# Editing a minibinder against a CZB domain-containing protein

The target is a CZB domain-containing protein from Hydrogenophaga.

Target sequence: MPLSRFVAWWRDLMMRPAVADETTAPSWPDSRPTSGSPALAHELDVQTAIIEHLEWCLLFNDRLAGHSLLPGQPSSLPGSADSKLGQWIRRAGSEAVGRHPAFAALRDEHRRFHDLAEQALNLARQNRMDQASTLLNTDFERSRVRVIELLRQIQNG

Starting binder sequence: MSANELLRRMFKGFKVIIENLEGEDRKEALKILLKDVEEIAKENPDPDIKEVAETVRVAAKIVEKSL

Here is the predicted structure of the unmutated complex.
């Protein structure tokens, strides 16, 4: 594919309205680079996990804002075990990355993050928005950031 | 454009770059993605958009190393 065809395709994609067909979200590309570097494959794998956490958080924000889920998405957000990051943690636990000193803390914090997210959703469903906002701006935000920080520690070695 | 939609479009771009471009063309395509996300983040104060832009910047750096 020549660069000029990529540029034309990319400009067309970025100019599309947000209501275009969104039935398929692109998956993160294969983390194994053509150079075959194990350190680079590790960095890409952890970067995938960070992105999957961010995607979940963005969907959560849409739910709280009263927006409908995007077409083709589940009617409810996946919980801790069923989230893409939760699946990554389960897989990674049996691999070399699972021996990283921060990995146990990541597993615990990810579970806590989902507990806090569920609490905030329950408060919002009950129209207790002052309590939901307090939780979101305090314990929830700290947990959300802590998950990323632990993933960055794992990414950097 | 929502932060979620921006993230999805950036991943489509990364997938095409990694699968179809190499060498200098890959480097140039990554610069184009980064420029576009940075302009969107500069024009939009939404913290979620800024976090997407930062995530994209890190991902692009890692992909560039794969050359």

All structures and effects on binding described here are computed predictions, not measurements.

Trial 1. M1P comes out far behind the starting design in the prediction. The binder's first residue only grazes target M14 as methionine and target A18 as proline. Yet the binder shifts, and its A3 and N4 leave target L58. Such faint contacts at the edited position do not explain the size of the effect.

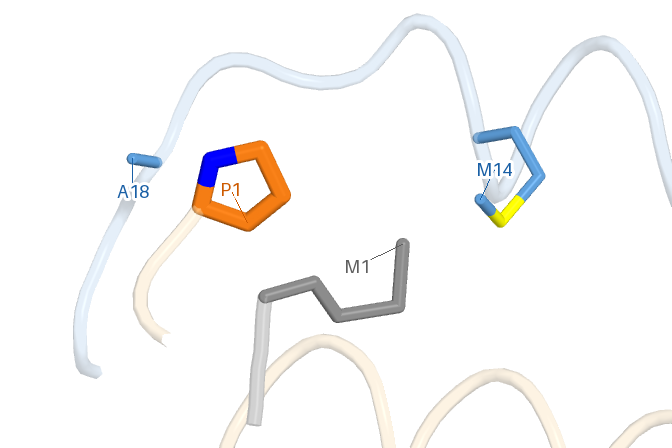
M1P beside target M14 and A18, with the old side chain gray, the new one orange and target residues blue. In every panel, a dashed line is a polar contact in that particular model; the text follows the consensus of the predictions, so the two can differ.

Trial 2. I18K+V58T+A59S outperforms the starting design in silico and becomes the running best. In helix 1, binder K18 keeps the contact with target P29 and adds a hydrogen bond to the backbone of target D30. In helix 3, binder T58 hydrogen-bonds to target Q47 and R152, where valine only packed, and binder S59 also bonds to that glutamine. Giving polar groups polar partners plausibly helps, though no single edit can be credited.

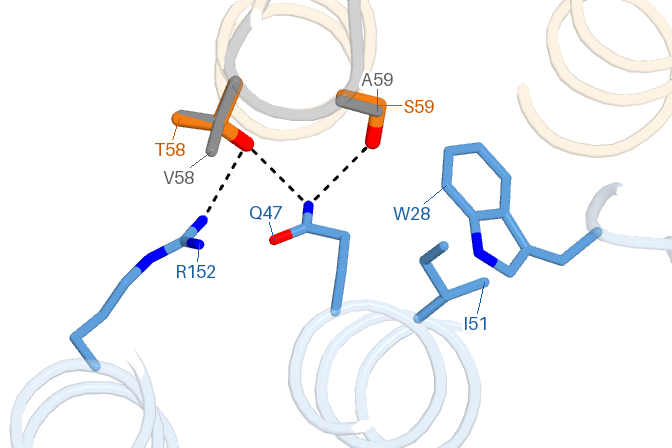
V58T+A59S with target W28, Q47, I51 and R152.

Trial 3. L6F+R8I+M10A is favored by the calculation and is carried forward. In helix 1, binder F6 rests against target M14, which leucine scarcely reached. Position 8 trades a backbone hydrogen bond with target T24 for packing on target T23. Binder A10 withdraws from target W10, while binder D36 and V37 gain packing there. The nonpolar surfaces may fit better overall, but the edits' separate contributions are unknown.

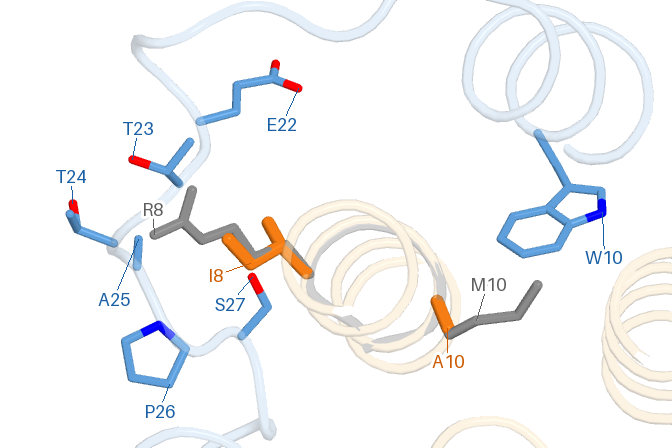
R8I+M10A with target W10 and the stretch from E22 to S27.

Trial 4. For E51T the predicted effect is positive, giving a new running best. The helix 3 glutamate formed a salt bridge with target R144; threonine keeps the packing on target L54 and hydrogen-bonds to target R152. The binder shifts, bringing its F11 onto target L54 and E55 and its F14 onto target Q47. The gain may owe more to this new seating than to one bond.

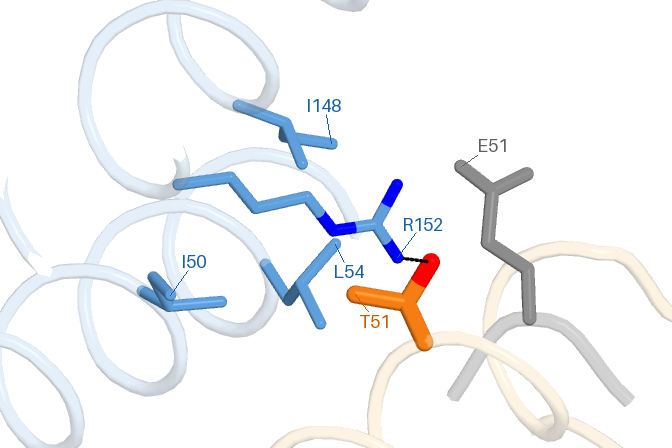
E51T with target I50, L54, I148 and R152, the old binder overlaid on the new pose.

Trial 5. L7W+F11N+K12Y is strongly disfavored by the calculation. Binder L7 lay against target L58, and binder F11 against target I51, L54 and E55; their replacements make only glancing contacts in a shifted pose. Binder Y12 retains the contact with target W9. Lost hydrophobic packing along helix 1 is a likely cause, though the edits are not separated.

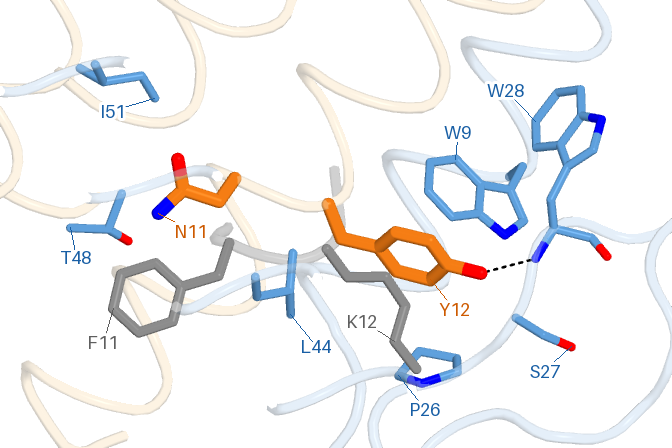
F11N+K12Y with target W9, P26, L44 and I51, the old binder overlaid on the new pose.

Trial 6. D48E makes the design much less likely to bind, by the model. The helix 3 aspartate touched target L54 and paired with target R144. Glutamate instead meets target L58 and N61, and binder F11 and F14 lose the contacts gained in trial 4. With charge unchanged, one extra methylene seems enough to upset the pose.

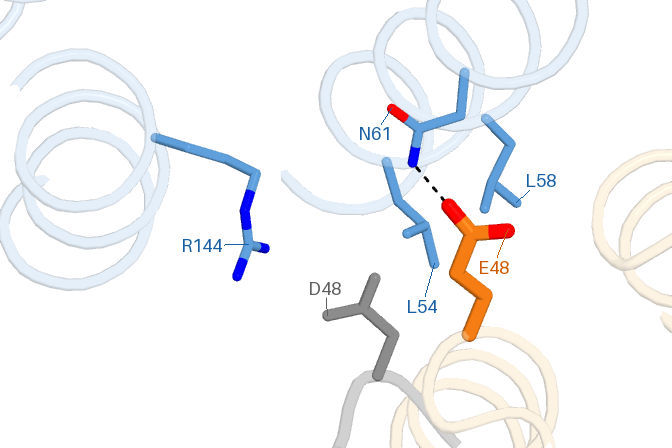
D48E with target L54, L58, N61 and R144.

Trial 7. R9I+K18H+S59G underperforms the running best in silico. Binder I9 cannot make arginine's hydrogen bonds to the backbone of target L13, R16 and P17. Binder H18 lacks lysine's salt bridge with target D45, and binder G59 all but loses target L44. Each edit gives something up, so the cost cannot be assigned to one.

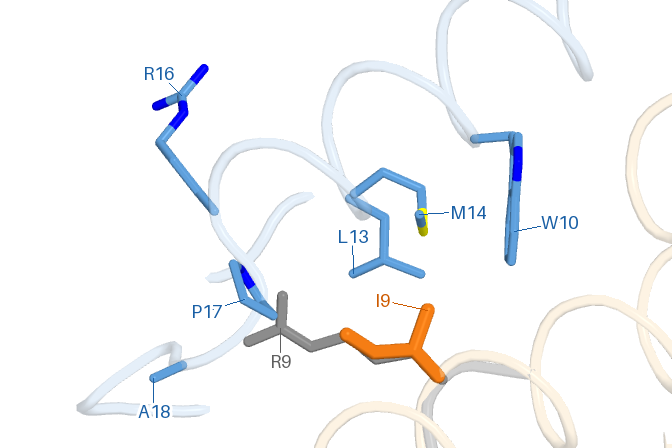
R9I with target W10, L13, M14, R16 and P17.

Trial 8. K15Y comes out behind in the prediction. The helix 1 lysine formed salt bridges with target E52 and E55. Tyrosine lies against target W28 and P29 and hydrogen-bonds to target T48, while the pose shifts and binder F11 leaves target L54 and E55. A positive charge appears to suit this acidic patch better than a neutral ring.

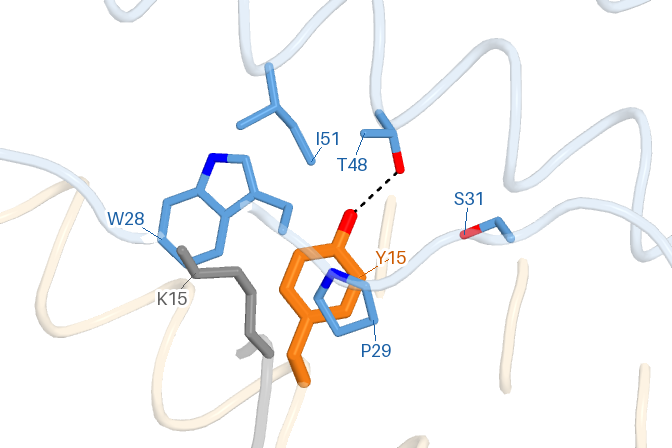
K15Y with target W28, P29 and T48, the old binder overlaid on the new pose.

Trial 9. The predicted effect of E28Q is strongly negative. Both side chains at this helix 2 position contact target L3, so the local packing offers no explanation. Elsewhere, binder K12 loses target W9 and binder F14 loses target Q47, but how removing the charge leads to this is unclear.

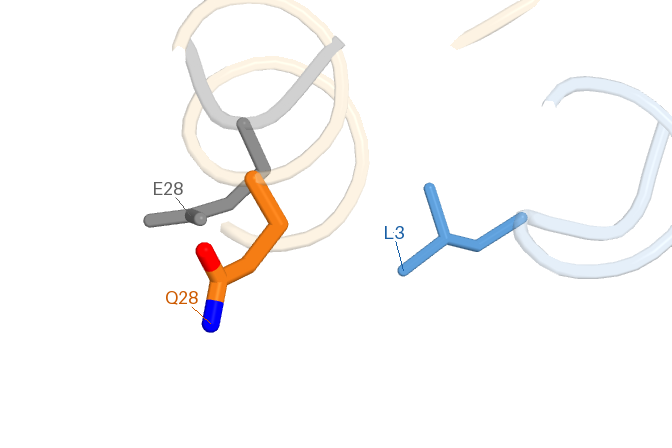
E28Q with target L3, the old binder overlaid on the new pose.

Trial 10. K12E+L21M+A29E falls far behind in the prediction. Binder K12 had touched target W9, and binder L21 and A29 both met target F6. The variant cannot be placed reliably, so its contacts are unknown. Two new carboxylates beside aromatic rings may be costly, because charged groups resist losing their surrounding water.

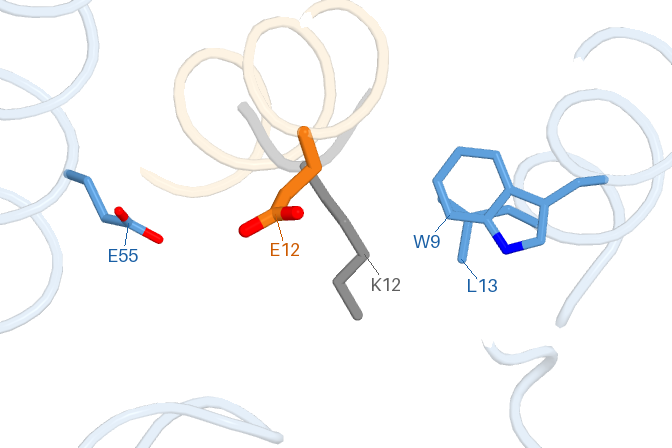
K12E with target W9, L13 and E55, the variant overlaid on the earlier pose.

Trial 11. F6Y+R9H+D25G underperforms by a wide margin in silico. Binder Y6 still meets target M14, but binder H9 lacks arginine's backbone hydrogen bonds, and binder G25 hardly reaches target L3. The pose changes, taking binder F14 off target Q47 and T48. Glycine might also loosen helix 2, although no edit is isolated here.

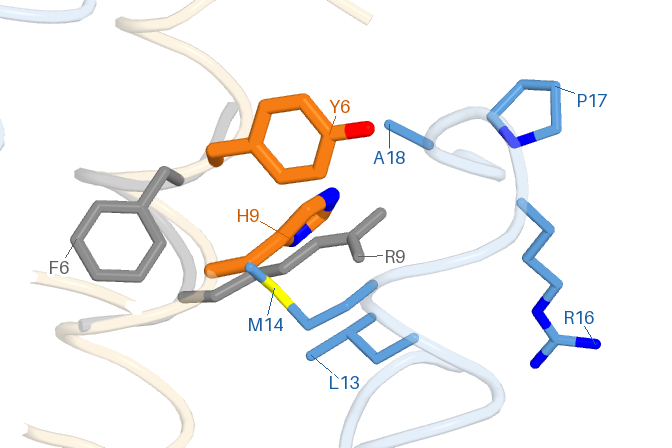
F6Y+R9H with target L13, M14, R16, P17 and A18.

Trial 12. The calculation strongly disfavors V16L+N20W+E22N. Binder V16 and N20 both contacted target W28, the asparagine also hydrogen-bonding to target W28 and S31. Their larger replacements lie on target F6 and W9 without those contacts, and binder N22, in a loop, has no lasting partner. Losing hold of the target's W28 loop may underlie the accompanying shift in pose.

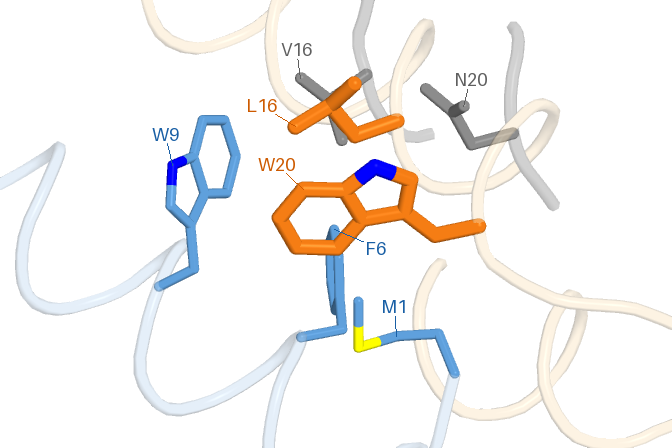
V16L+N20W with target M1, F6 and W9, the old binder overlaid on the new pose.

Trial 13. With E5D, the design is far less likely to bind, by the model. The shorter helix 1 side chain only brushes target A18, where glutamate packed, and binder T51 loses its hydrogen bond to target R152. Reach may matter, but these small changes do not fully explain so large an effect.

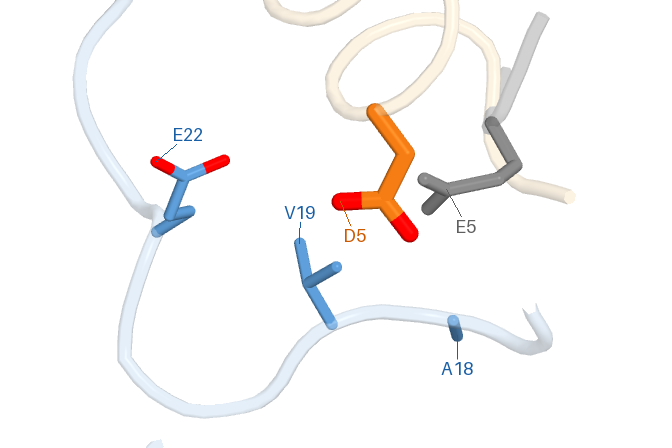
E5D with target A18, V19 and E22.

Trial 14. R9S comes out about level with the running best in the prediction and is not kept. Serine sits against target W10 and L13, giving up arginine's hydrogen bonds to the target backbone. Those bonds therefore seem dispensable, and their loss alone is unlikely to explain trials 7 and 11. The bond from binder T51 to target R152 also disappears, which weakens it as an explanation for trial 13.

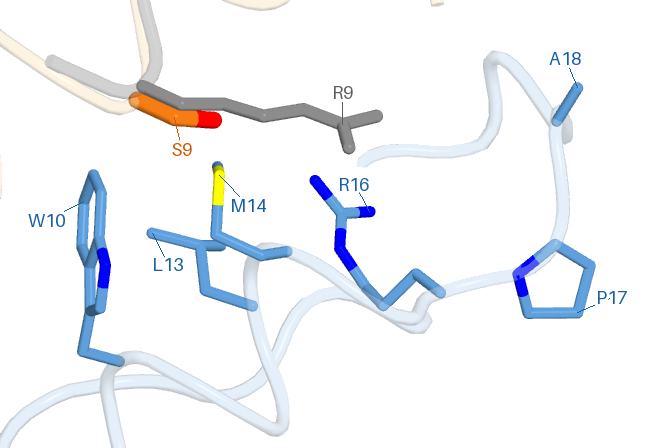
R9S with target W10, L13, M14, R16 and P17.

Trial 15. L33I+V52F+T55S has a large negative predicted effect. Binder I33 keeps the contact with target W10. In helix 3, binder F52 presses on target L54, which valine only skimmed, while binder S55 loses threonine's packing on target Q47 and I51. Redistributing bulk may tip the binder: its F14 leaves target Q47 and T48, and its K15 parts from target E52.

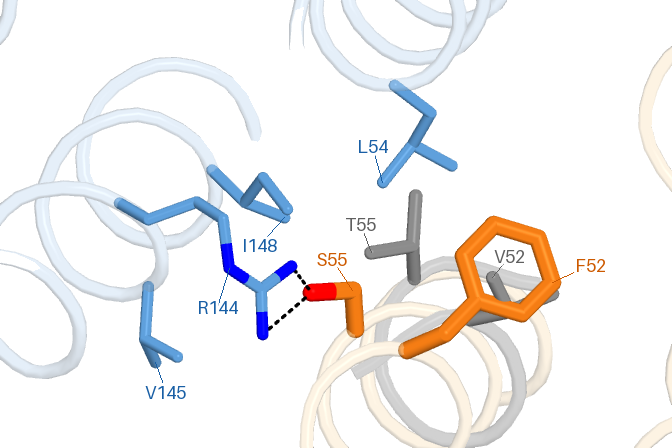
V52F+T55S with target L54, R144, V145 and I148, the old binder overlaid on the new pose.

Trial 16. I62A is heavily disfavored by the calculation. The helix 3 isoleucine packed against target L44, and with alanine the model finds no dependable arrangement of the complex. This lone edit suggests that a sizeable hydrophobic side chain is needed here, whether to cover that leucine or to support the binder's own fold.

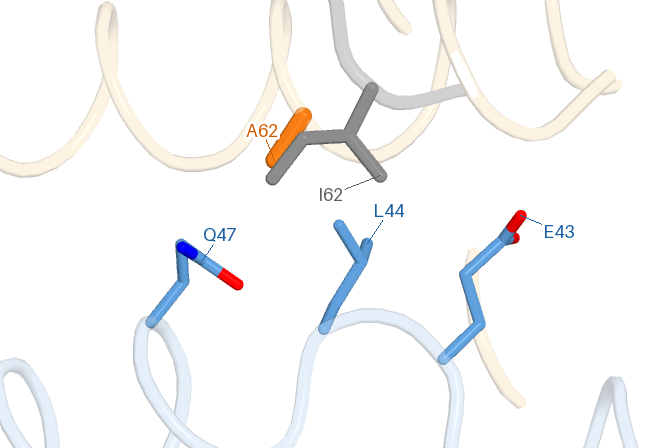
I62A with target E43, L44 and Q47, the variant overlaid on the earlier pose.

Trial 17. F14L+K15A+E19D greatly underperforms in silico. Binder F14 spanned target L44, Q47, T48 and I51, whereas leucine meets target W28 in a shifted pose. Binder A15 forfeits the salt bridges to target E52 and E55, and position 19 has little contact before or after. The joint loss of a broad ring and charge pairing probably unseats helix 1.

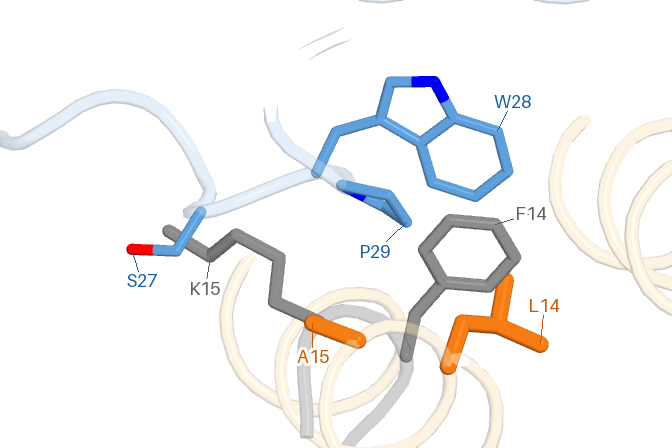
F14L+K15A with target S27, W28 and P29, the old binder overlaid on the new pose.

Trial 18. R9M+D36I+S66N ends up far behind in the prediction. No trustworthy pose emerges, so only the old contacts are known: binder D36 hydrogen-bonded to target W10 and paired with target R11, and binder S66 bonded to target E43. Since position 9 tolerates serine, losing the aspartate's polar contacts is a plausible cause, but any of the edits could contribute.

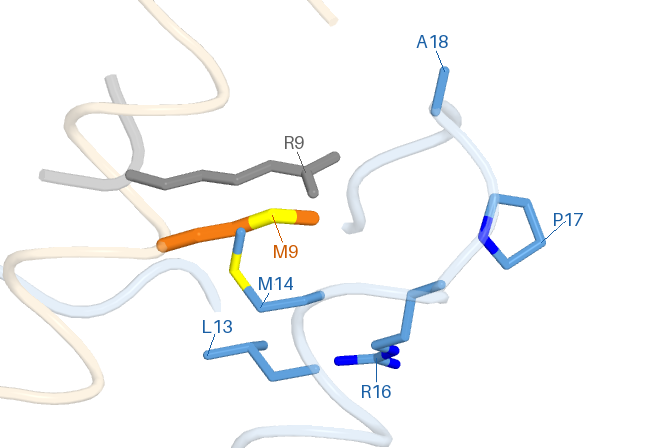
R9M with target L13, M14, R16, P17 and A18.

The best design overall is that of trial 4. It carries L6F+R8I+M10A+I18K+E51T+V58T+A59S, comes out far ahead of the start in the prediction, and has a confidently modelled interface.

Final binder sequence: MSANEFLIRAFKGFKVIKENLEGEDRKEALKILLKDVEEIAKENPDPDIKTVAETVRTSAKIVEKSL

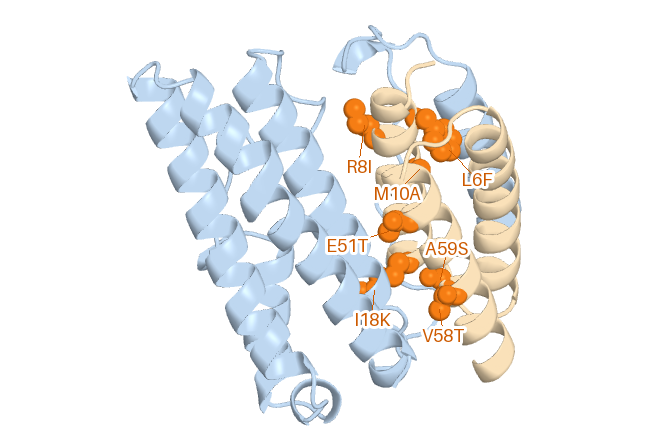
The whole final complex, with the target pale blue, the binder pale orange and side chains that differ from the start as orange spheres.

The predictions favor a binder that covers the target surface from L44 to L58 with substantial nonpolar side chains: binder L7, F11 and F14 in helix 1, and I62 in helix 3. Only I62 among these is tested alone. A second patch, target F6, W9, W10 and M14, is met by binder F6, V16, L21, A29 and L33.

Around this packing, the model prefers polar groups of suitable charge and length. Single edits support binder K15 facing target E52 and E55, the short binder D48 facing target R144, and binder T51 beside target L54 and R152. They also support keeping binder E5 and E28, for less clear reasons. Combined edits suggest keeping binder K18 for target D45, binder N20 for target W28 and S31, and binder D36 for target W10 and R11. Binder position 9 accepts either arginine or serine.

The predictions argue against shrinking the central hydrophobic residues, placing acids at binder positions 12 and 29 together, and assuming that a conservative substitution is harmless. Many disfavored variants pull binder F11 or F14 from their places on the target helix, even when the edit lies elsewhere.